The binder covered an acidic surface of a PepSY domain-containing protein from Eubacteriales, made up of a loop, the strand following it and parts of the nearby helices. It was an antibody Fv, and residues are numbered sequentially along each chain. Nothing was measured at the bench: all structures and effects on binding were computed.

Target sequence: MEEFFKAIEDKIRAAGYQGPLDGEALYDEICDEIEDKENGSYLFLSKKDNGDIFEYKVDVMDEEFNLSYVHITAGDGVFHADFDQ

Starting design: VH: EVQLLESGGGLVQPGGSLRLSCAASGFTVRSNEMSWVRQAPGKGLEWVSSISEYSGDTYYADSVKGRFTISRDNSKNTLYLQMNSLRAEDTAVYYCARRKRISSRSRTGMDVWGQGTTVTVSS VL: QAVLTQPASLSASPGASASLTCTLRSGSPNRFFAIYWYQQKPGSPPQYLLRYFLNLGKQQGSGVPSRFSGSKDASANAGILLISGLQSEDEADYYCMILFDDVFVFGGGTKLTVL

In the starting model, light CDR-L1 ran alongside target residues Glu63 to Leu67, forming backbone hydrogen bonds, while heavy CDR-H3 directed arginines at target Asp62 and Glu63. Each trial was built on, and compared with, the best design so far, called the template.

## Trial 1

The variant carrying light Arg31Lys and Ala34Val was predicted to bind less tightly than the template. Light Arg31 had formed a salt bridge with target Glu64, and light Ala34 a backbone hydrogen bond with target Glu63. The variant could not be placed reliably. A branched valine may crowd the backbone pairing, but neither swap was tested alone.

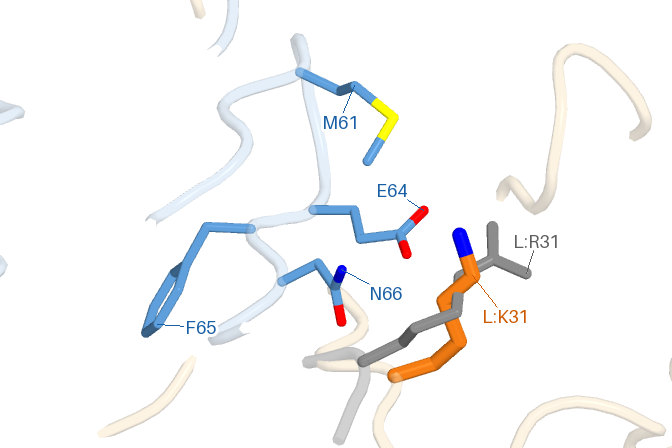
Light Arg31Lys in superposed designs near target Glu64 and Asn66, with the old side chain gray, the new one orange and target residues blue. Only one of the repeated predictions is pictured each time, with dashes for its possible hydrogen bonds; the description keeps to bonds found in a majority of the models.

## Trial 2

For heavy Arg107Gly with light Leu56Lys, the prediction was greatly improved binding, and both swaps entered the template. Heavy position 107 gave up its salt bridges to target Asp62 and Glu63. Light Leu56 had rested against target Cys31 and Phe65, whereas the lysine met Asp36 and paired with Glu38. The binder also shifted, bringing light Arg51 onto target Asp62 and Glu63. Lysine plausibly suited this acidic patch, although the gain could not be assigned to either swap.

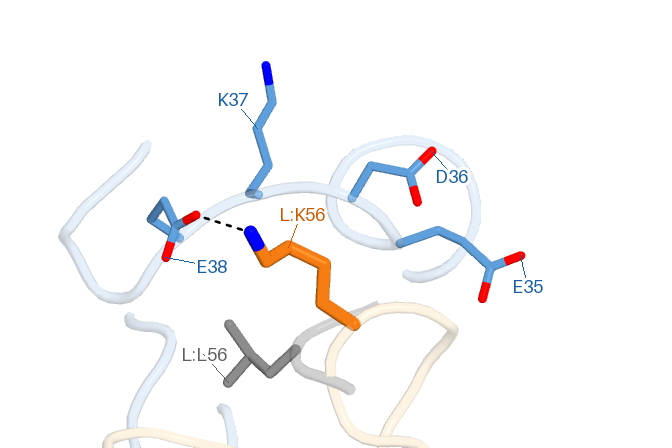
Light Leu56Lys in superposed designs near target Glu35, Asp36 and Glu38.

## Trial 3

Against the template, heavy Thr108Tyr with light Phe33His was predicted to give a poorer binder. Neither residue at heavy position 108 made lasting contact with the target. Light His33 lay against target Glu64 as the phenylalanine had. Elsewhere, light Lys56 lost its salt bridge and light Lys72 gained one to target Asp28. The smaller, more polar ring may have packed less well, but the contacts did not settle the cause.

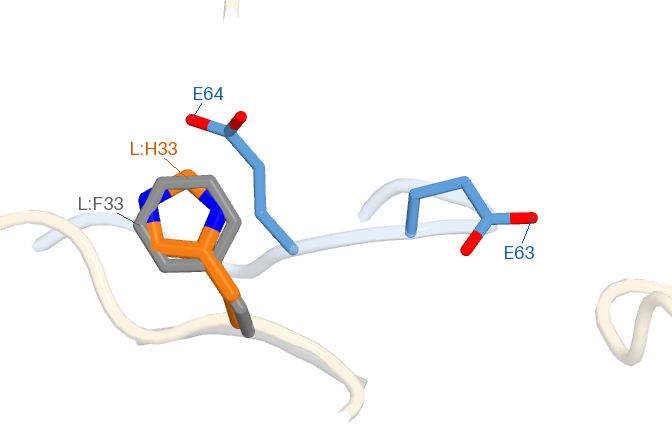
Light Phe33His beside target Glu63 and Glu64.

## Trial 4

With light Ala34Glu and Arg51Tyr, modelled binding deteriorated sharply. Light Ala34 had sat against target Glu63, while light Arg51 formed a salt bridge with that glutamate and a hydrogen bond to the backbone of target Asp62. No dependable structure emerged. Adding an acid and removing a base beside these carboxylates probably caused repulsion.

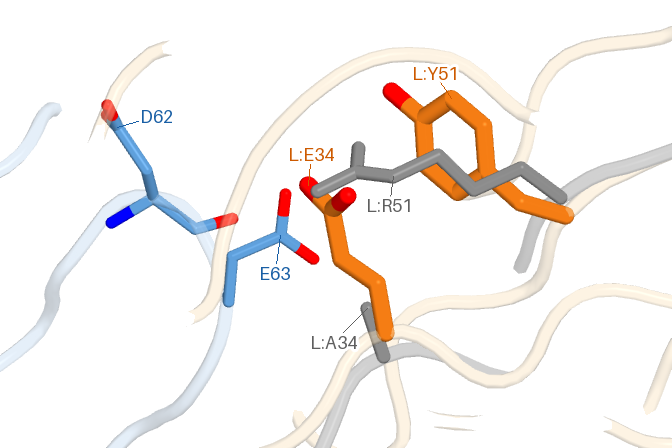
Light Ala34Glu and Arg51Tyr in superposed designs near target Asp62 and Glu63.

## Trial 5

Given light Pro29Leu, predicted binding dropped. The proline had touched target Ala7, and the leucine reached Ile8 and Phe83 as well, so lost contact did not explain the result. Proline restricts the backbone and may have held CDR-L1 in a shape suited to the target strand.

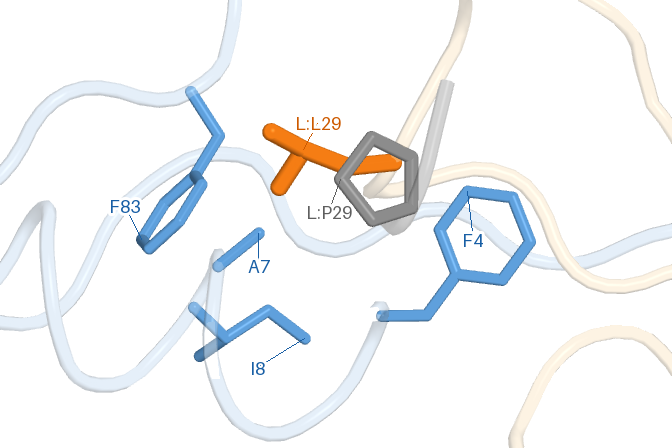
Light Pro29Leu among target Phe4, Ala7, Ile8 and Phe83.

## Trial 6

The variant with light Asn55Tyr and Lys56Arg was predicted to bind far less tightly than the template. Light Asn55 had hydrogen-bonded to target Glu35 and paired with its backbone, while light Lys56 bridged to target Glu38. The variant's position on the target was uncertain. Because arginine preserves the charge, the bulky tyrosine seemed the likelier cause, though the swaps were never separated.

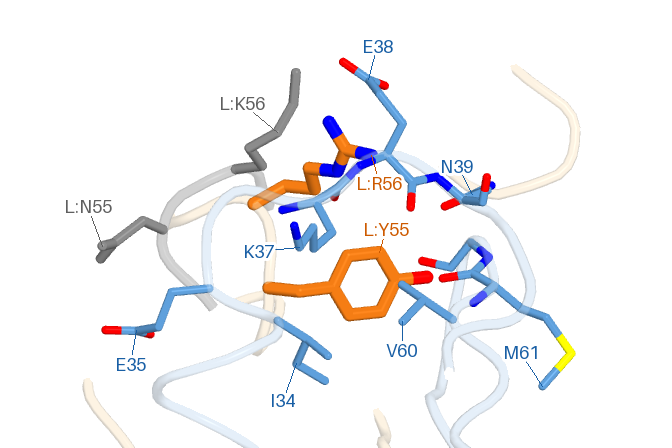
Light Asn55Tyr and Lys56Arg in superposed designs near target Glu35, Lys37 and Glu38.

## Trial 7

For light Asn30Phe, the prediction was greatly weakened binding. The phenylalanine kept the main-chain pairing with target Leu67 and added packing against Phe4, Ala7, Ile8 and Lys11, but lost the asparagine's side-chain hydrogen bond to the Leu67 backbone. Light Pro29 also left target Ala7, and light Lys56 lost its salt bridge. Extra hydrophobic surface apparently could not replace a well-placed amide.

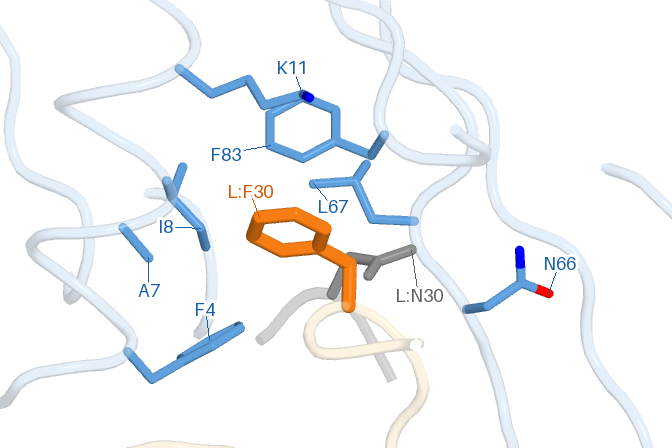
Light Asn30Phe among target Phe4, Ala7, Leu67 and Phe83.

## Trial 8

Heavy Arg105Asp with light Arg31Thr was expected to leave a poorer binder than the template. Heavy Arg105 had hydrogen-bonded to the backbone of target Lys37, whereas the aspartate put negative charge near Glu38 and Asp62. Light Thr31 touched target Glu64 and hydrogen-bonded to Asn66, but the salt bridge to Glu64 was gone. Both swaps reduced charge complementarity, and either could have contributed.

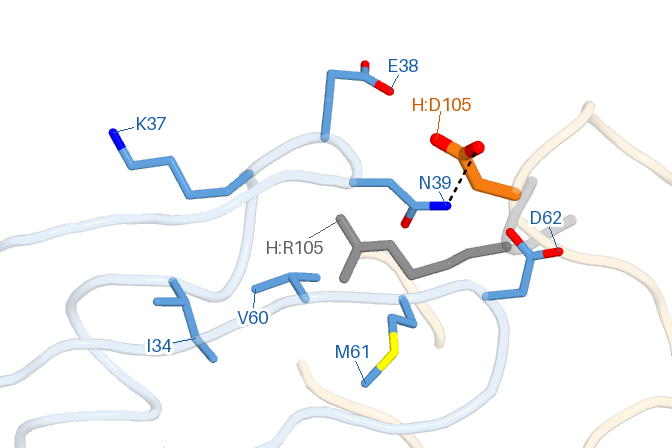
Heavy Arg105Asp near target Lys37, Glu38 and Asp62.

## Trial 9

With heavy Ser106Gly and Gly107Tyr, modelled binding improved, and both swaps were carried forward. Neither position had been in stable contact with the target. Afterwards the glycine grazed target Asp62, and the tyrosine brushed Asp62 and Glu63. Light Asn55 gained a backbone hydrogen bond to target Glu35, while heavy Arg105 lost contacts. These mixed changes offered no clear explanation, although CDR-H3 may have adopted a more favorable shape.

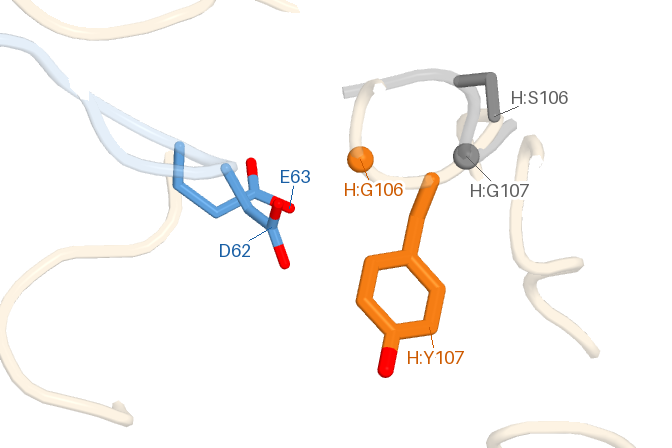
Heavy Ser106Gly and Gly107Tyr beside target Asp62 and Glu63.

## Trial 10

Given light Phe33Asn and Phe53Tyr, predicted binding fell steeply. Light Phe33 had covered target Glu64, and light Phe53 had lain across target Glu63, Glu64 and Phe65. The new contacts could not be established. Both swaps added polarity where nonpolar rings had met the target, which may have spoiled the packing.

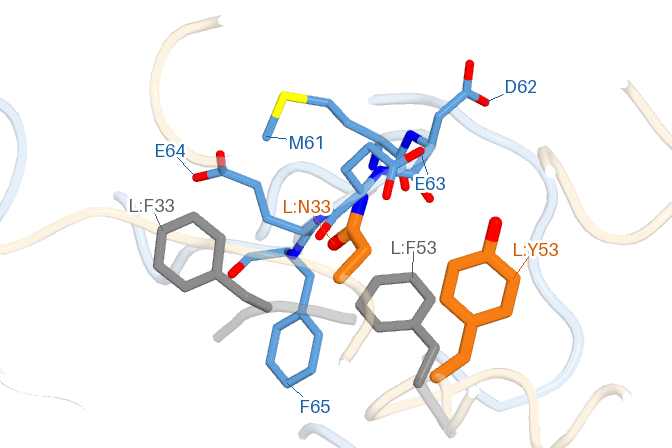
Light Phe33Asn and Phe53Tyr in superposed designs near target Glu63, Glu64 and Phe65.

## Trial 11

The complex containing heavy Arg99Asn and light Asn30Ser was predicted to be much weaker than that of the template. Heavy Arg99 had formed a salt bridge with target Glu63, and light Asn30 had gripped the backbone of target Leu67. The variant's geometry was unreliable, but asparagine lacks the charge for the first role and serine may be too short for the second. Their separate costs were unknown.

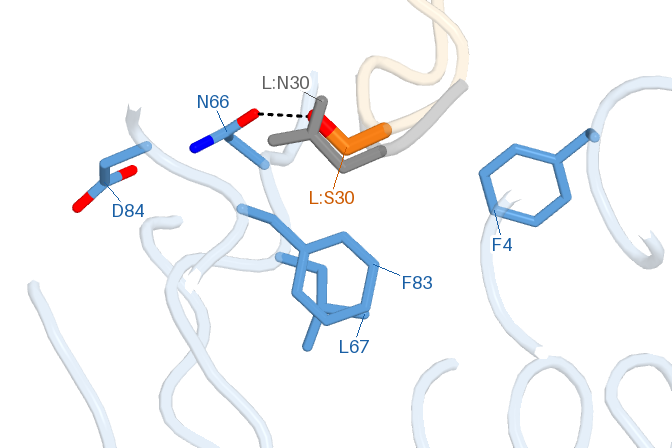
Light Asn30Ser near target Asn66, Leu67 and Phe83.

## Trial 12

For light Phe33Asn alone, the prediction was much weaker binding. A hydrogen bond to target Glu64 replaced the ring's packing there, and light Tyr36 no longer rested against target Glu63. This swap was therefore harmful even without its partner from trial 10. As with histidine, the result suggested that covering the glutamate's aliphatic stem mattered more than offering it a polar group.

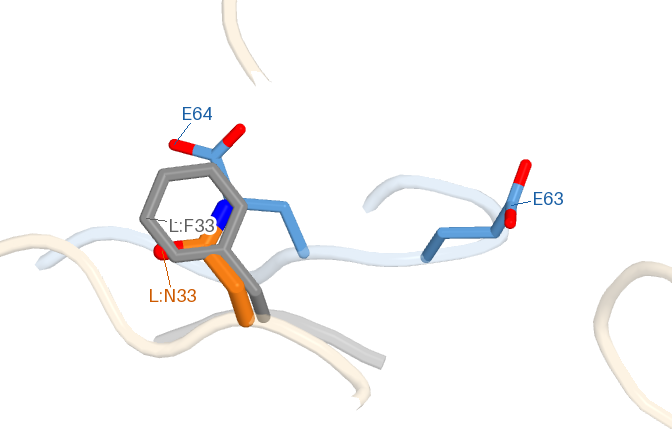
Light Phe33Asn beside target Glu63 and Glu64.

## Trial 13

Against the template, light Arg51Tyr alone was predicted to give a far poorer binder. This framework arginine had donated a hydrogen bond to the backbone of target Asp62, whereas the tyrosine made no persistent contact. The loss probably reflected both that bond and the removal of positive charge beside the acidic loop.

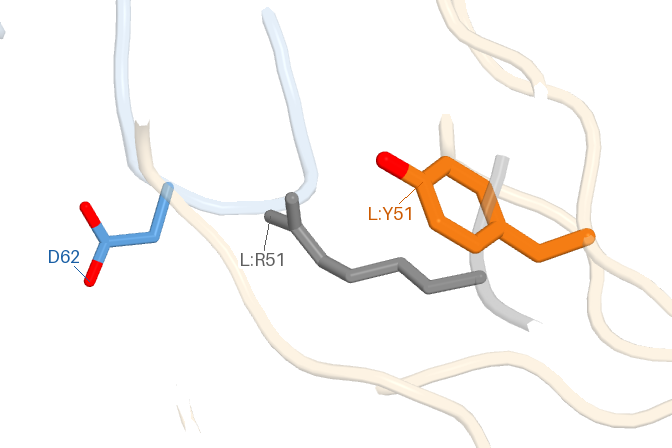
Light Arg51Tyr beside target Asp62.

## Trial 14

With heavy Gly106Ser and light Pro29Ser, computed binding deteriorated markedly. Heavy position 106 still only skimmed target Asp62, but heavy Arg101 lost its salt bridge to that residue. Light Ser29 kept the proline's contact with target Phe4 and lost Ala7. Together with trial 5, this fitted a structural role for the proline, although the heavy swap may have shared responsibility.

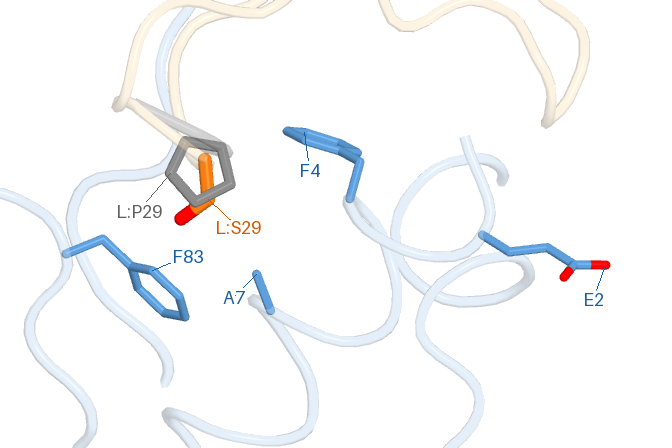
Light Pro29Ser near target Glu2, Phe4, Ala7 and Phe83.

## Trial 15

Given light Ala34Tyr, predicted binding dropped sharply. The alanine had been pressed against target Glu63, backbone to backbone, and the variant yielded no trustworthy arrangement. Every larger residue tried here had accompanied a loss, suggesting that there was room for little more than a methyl group.

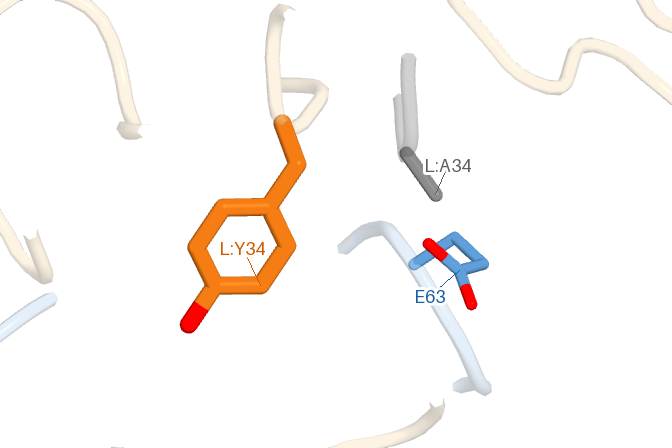
Light Ala34Tyr in superposed designs beside target Glu63.

## Trial 16

The light Gly57Thr variant was predicted to bind more tightly than the template and replaced it. Neither residue engaged the target consistently, so the effect was presumably indirect, perhaps through a stiffer CDR-L2. Light Asn55 exchanged its backbone hydrogen bond to target Glu35 for a hydrogen bond to target Asp28. Light Leu24 and Ser26 also gained contacts with target Phe4 and Glu2, respectively.

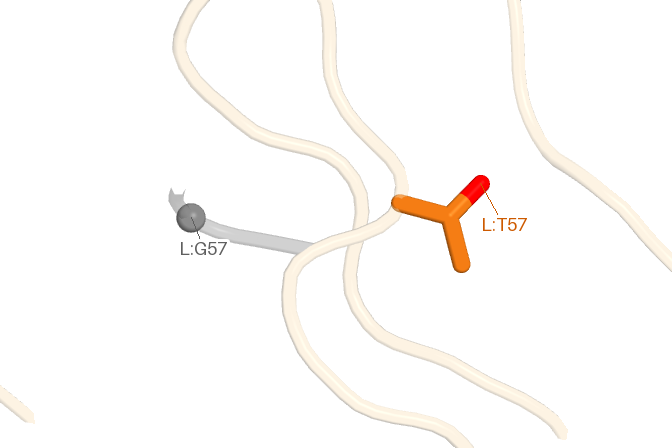
Light Gly57Thr in superposed designs, with no target residue close enough to be drawn.

## The resulting design

The design from trial 16 was the best overall and was predicted to bind far better than the start. Its net changes were heavy Ser106Gly and Arg107Tyr, and light Leu56Lys and Gly57Thr.

Final design: VH: EVQLLESGGGLVQPGGSLRLSCAASGFTVRSNEMSWVRQAPGKGLEWVSSISEYSGDTYYADSVKGRFTISRDNSKNTLYLQMNSLRAEDTAVYYCARRKRISSRGYTGMDVWGQGTTVTVSS VL: QAVLTQPASLSASPGASASLTCTLRSGSPNRFFAIYWYQQKPGSPPQYLLRYFLNKTKQQGSGVPSRFSGSKDASANAGILLISGLQSEDEADYYCMILFDDVFVFGGGTKLTVL

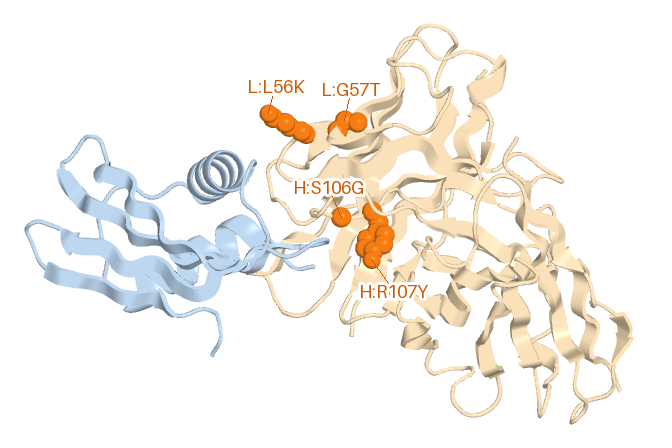
The whole final complex, with the target pale blue, the binder pale orange and side chains that differ from the start as orange spheres.

The predictions favored a binder whose CDR-L1 paired closely with the target backbone from Glu63 to Leu67. In the light chain, that meant a rigid proline at 29, a hydrogen-bonding asparagine at 30, a nonpolar ring at 33 and a small alanine at 34. Light Phe32 and Phe53 added aromatic packing around target Phe65, although neither was tested alone.

Around this core, the predictions favored well-placed positive charge: heavy Arg99 and Arg101 and light Arg31 and Arg51 facing target Asp62 to Glu64, and heavy Arg105 and light Lys56 near target Glu35 to Glu38. Of these, only light Arg51 was swapped in isolation, and the arginine at heavy 107 was dispensable despite its salt bridges. The predicted gains came at the edge of the interface, in CDR-H3 and CDR-L2. The models argued against acidic side chains near the target's carboxylates, bulk at light 30 or 34, polar replacements at light 33 and loss of light Pro29, even when a swap added contacts.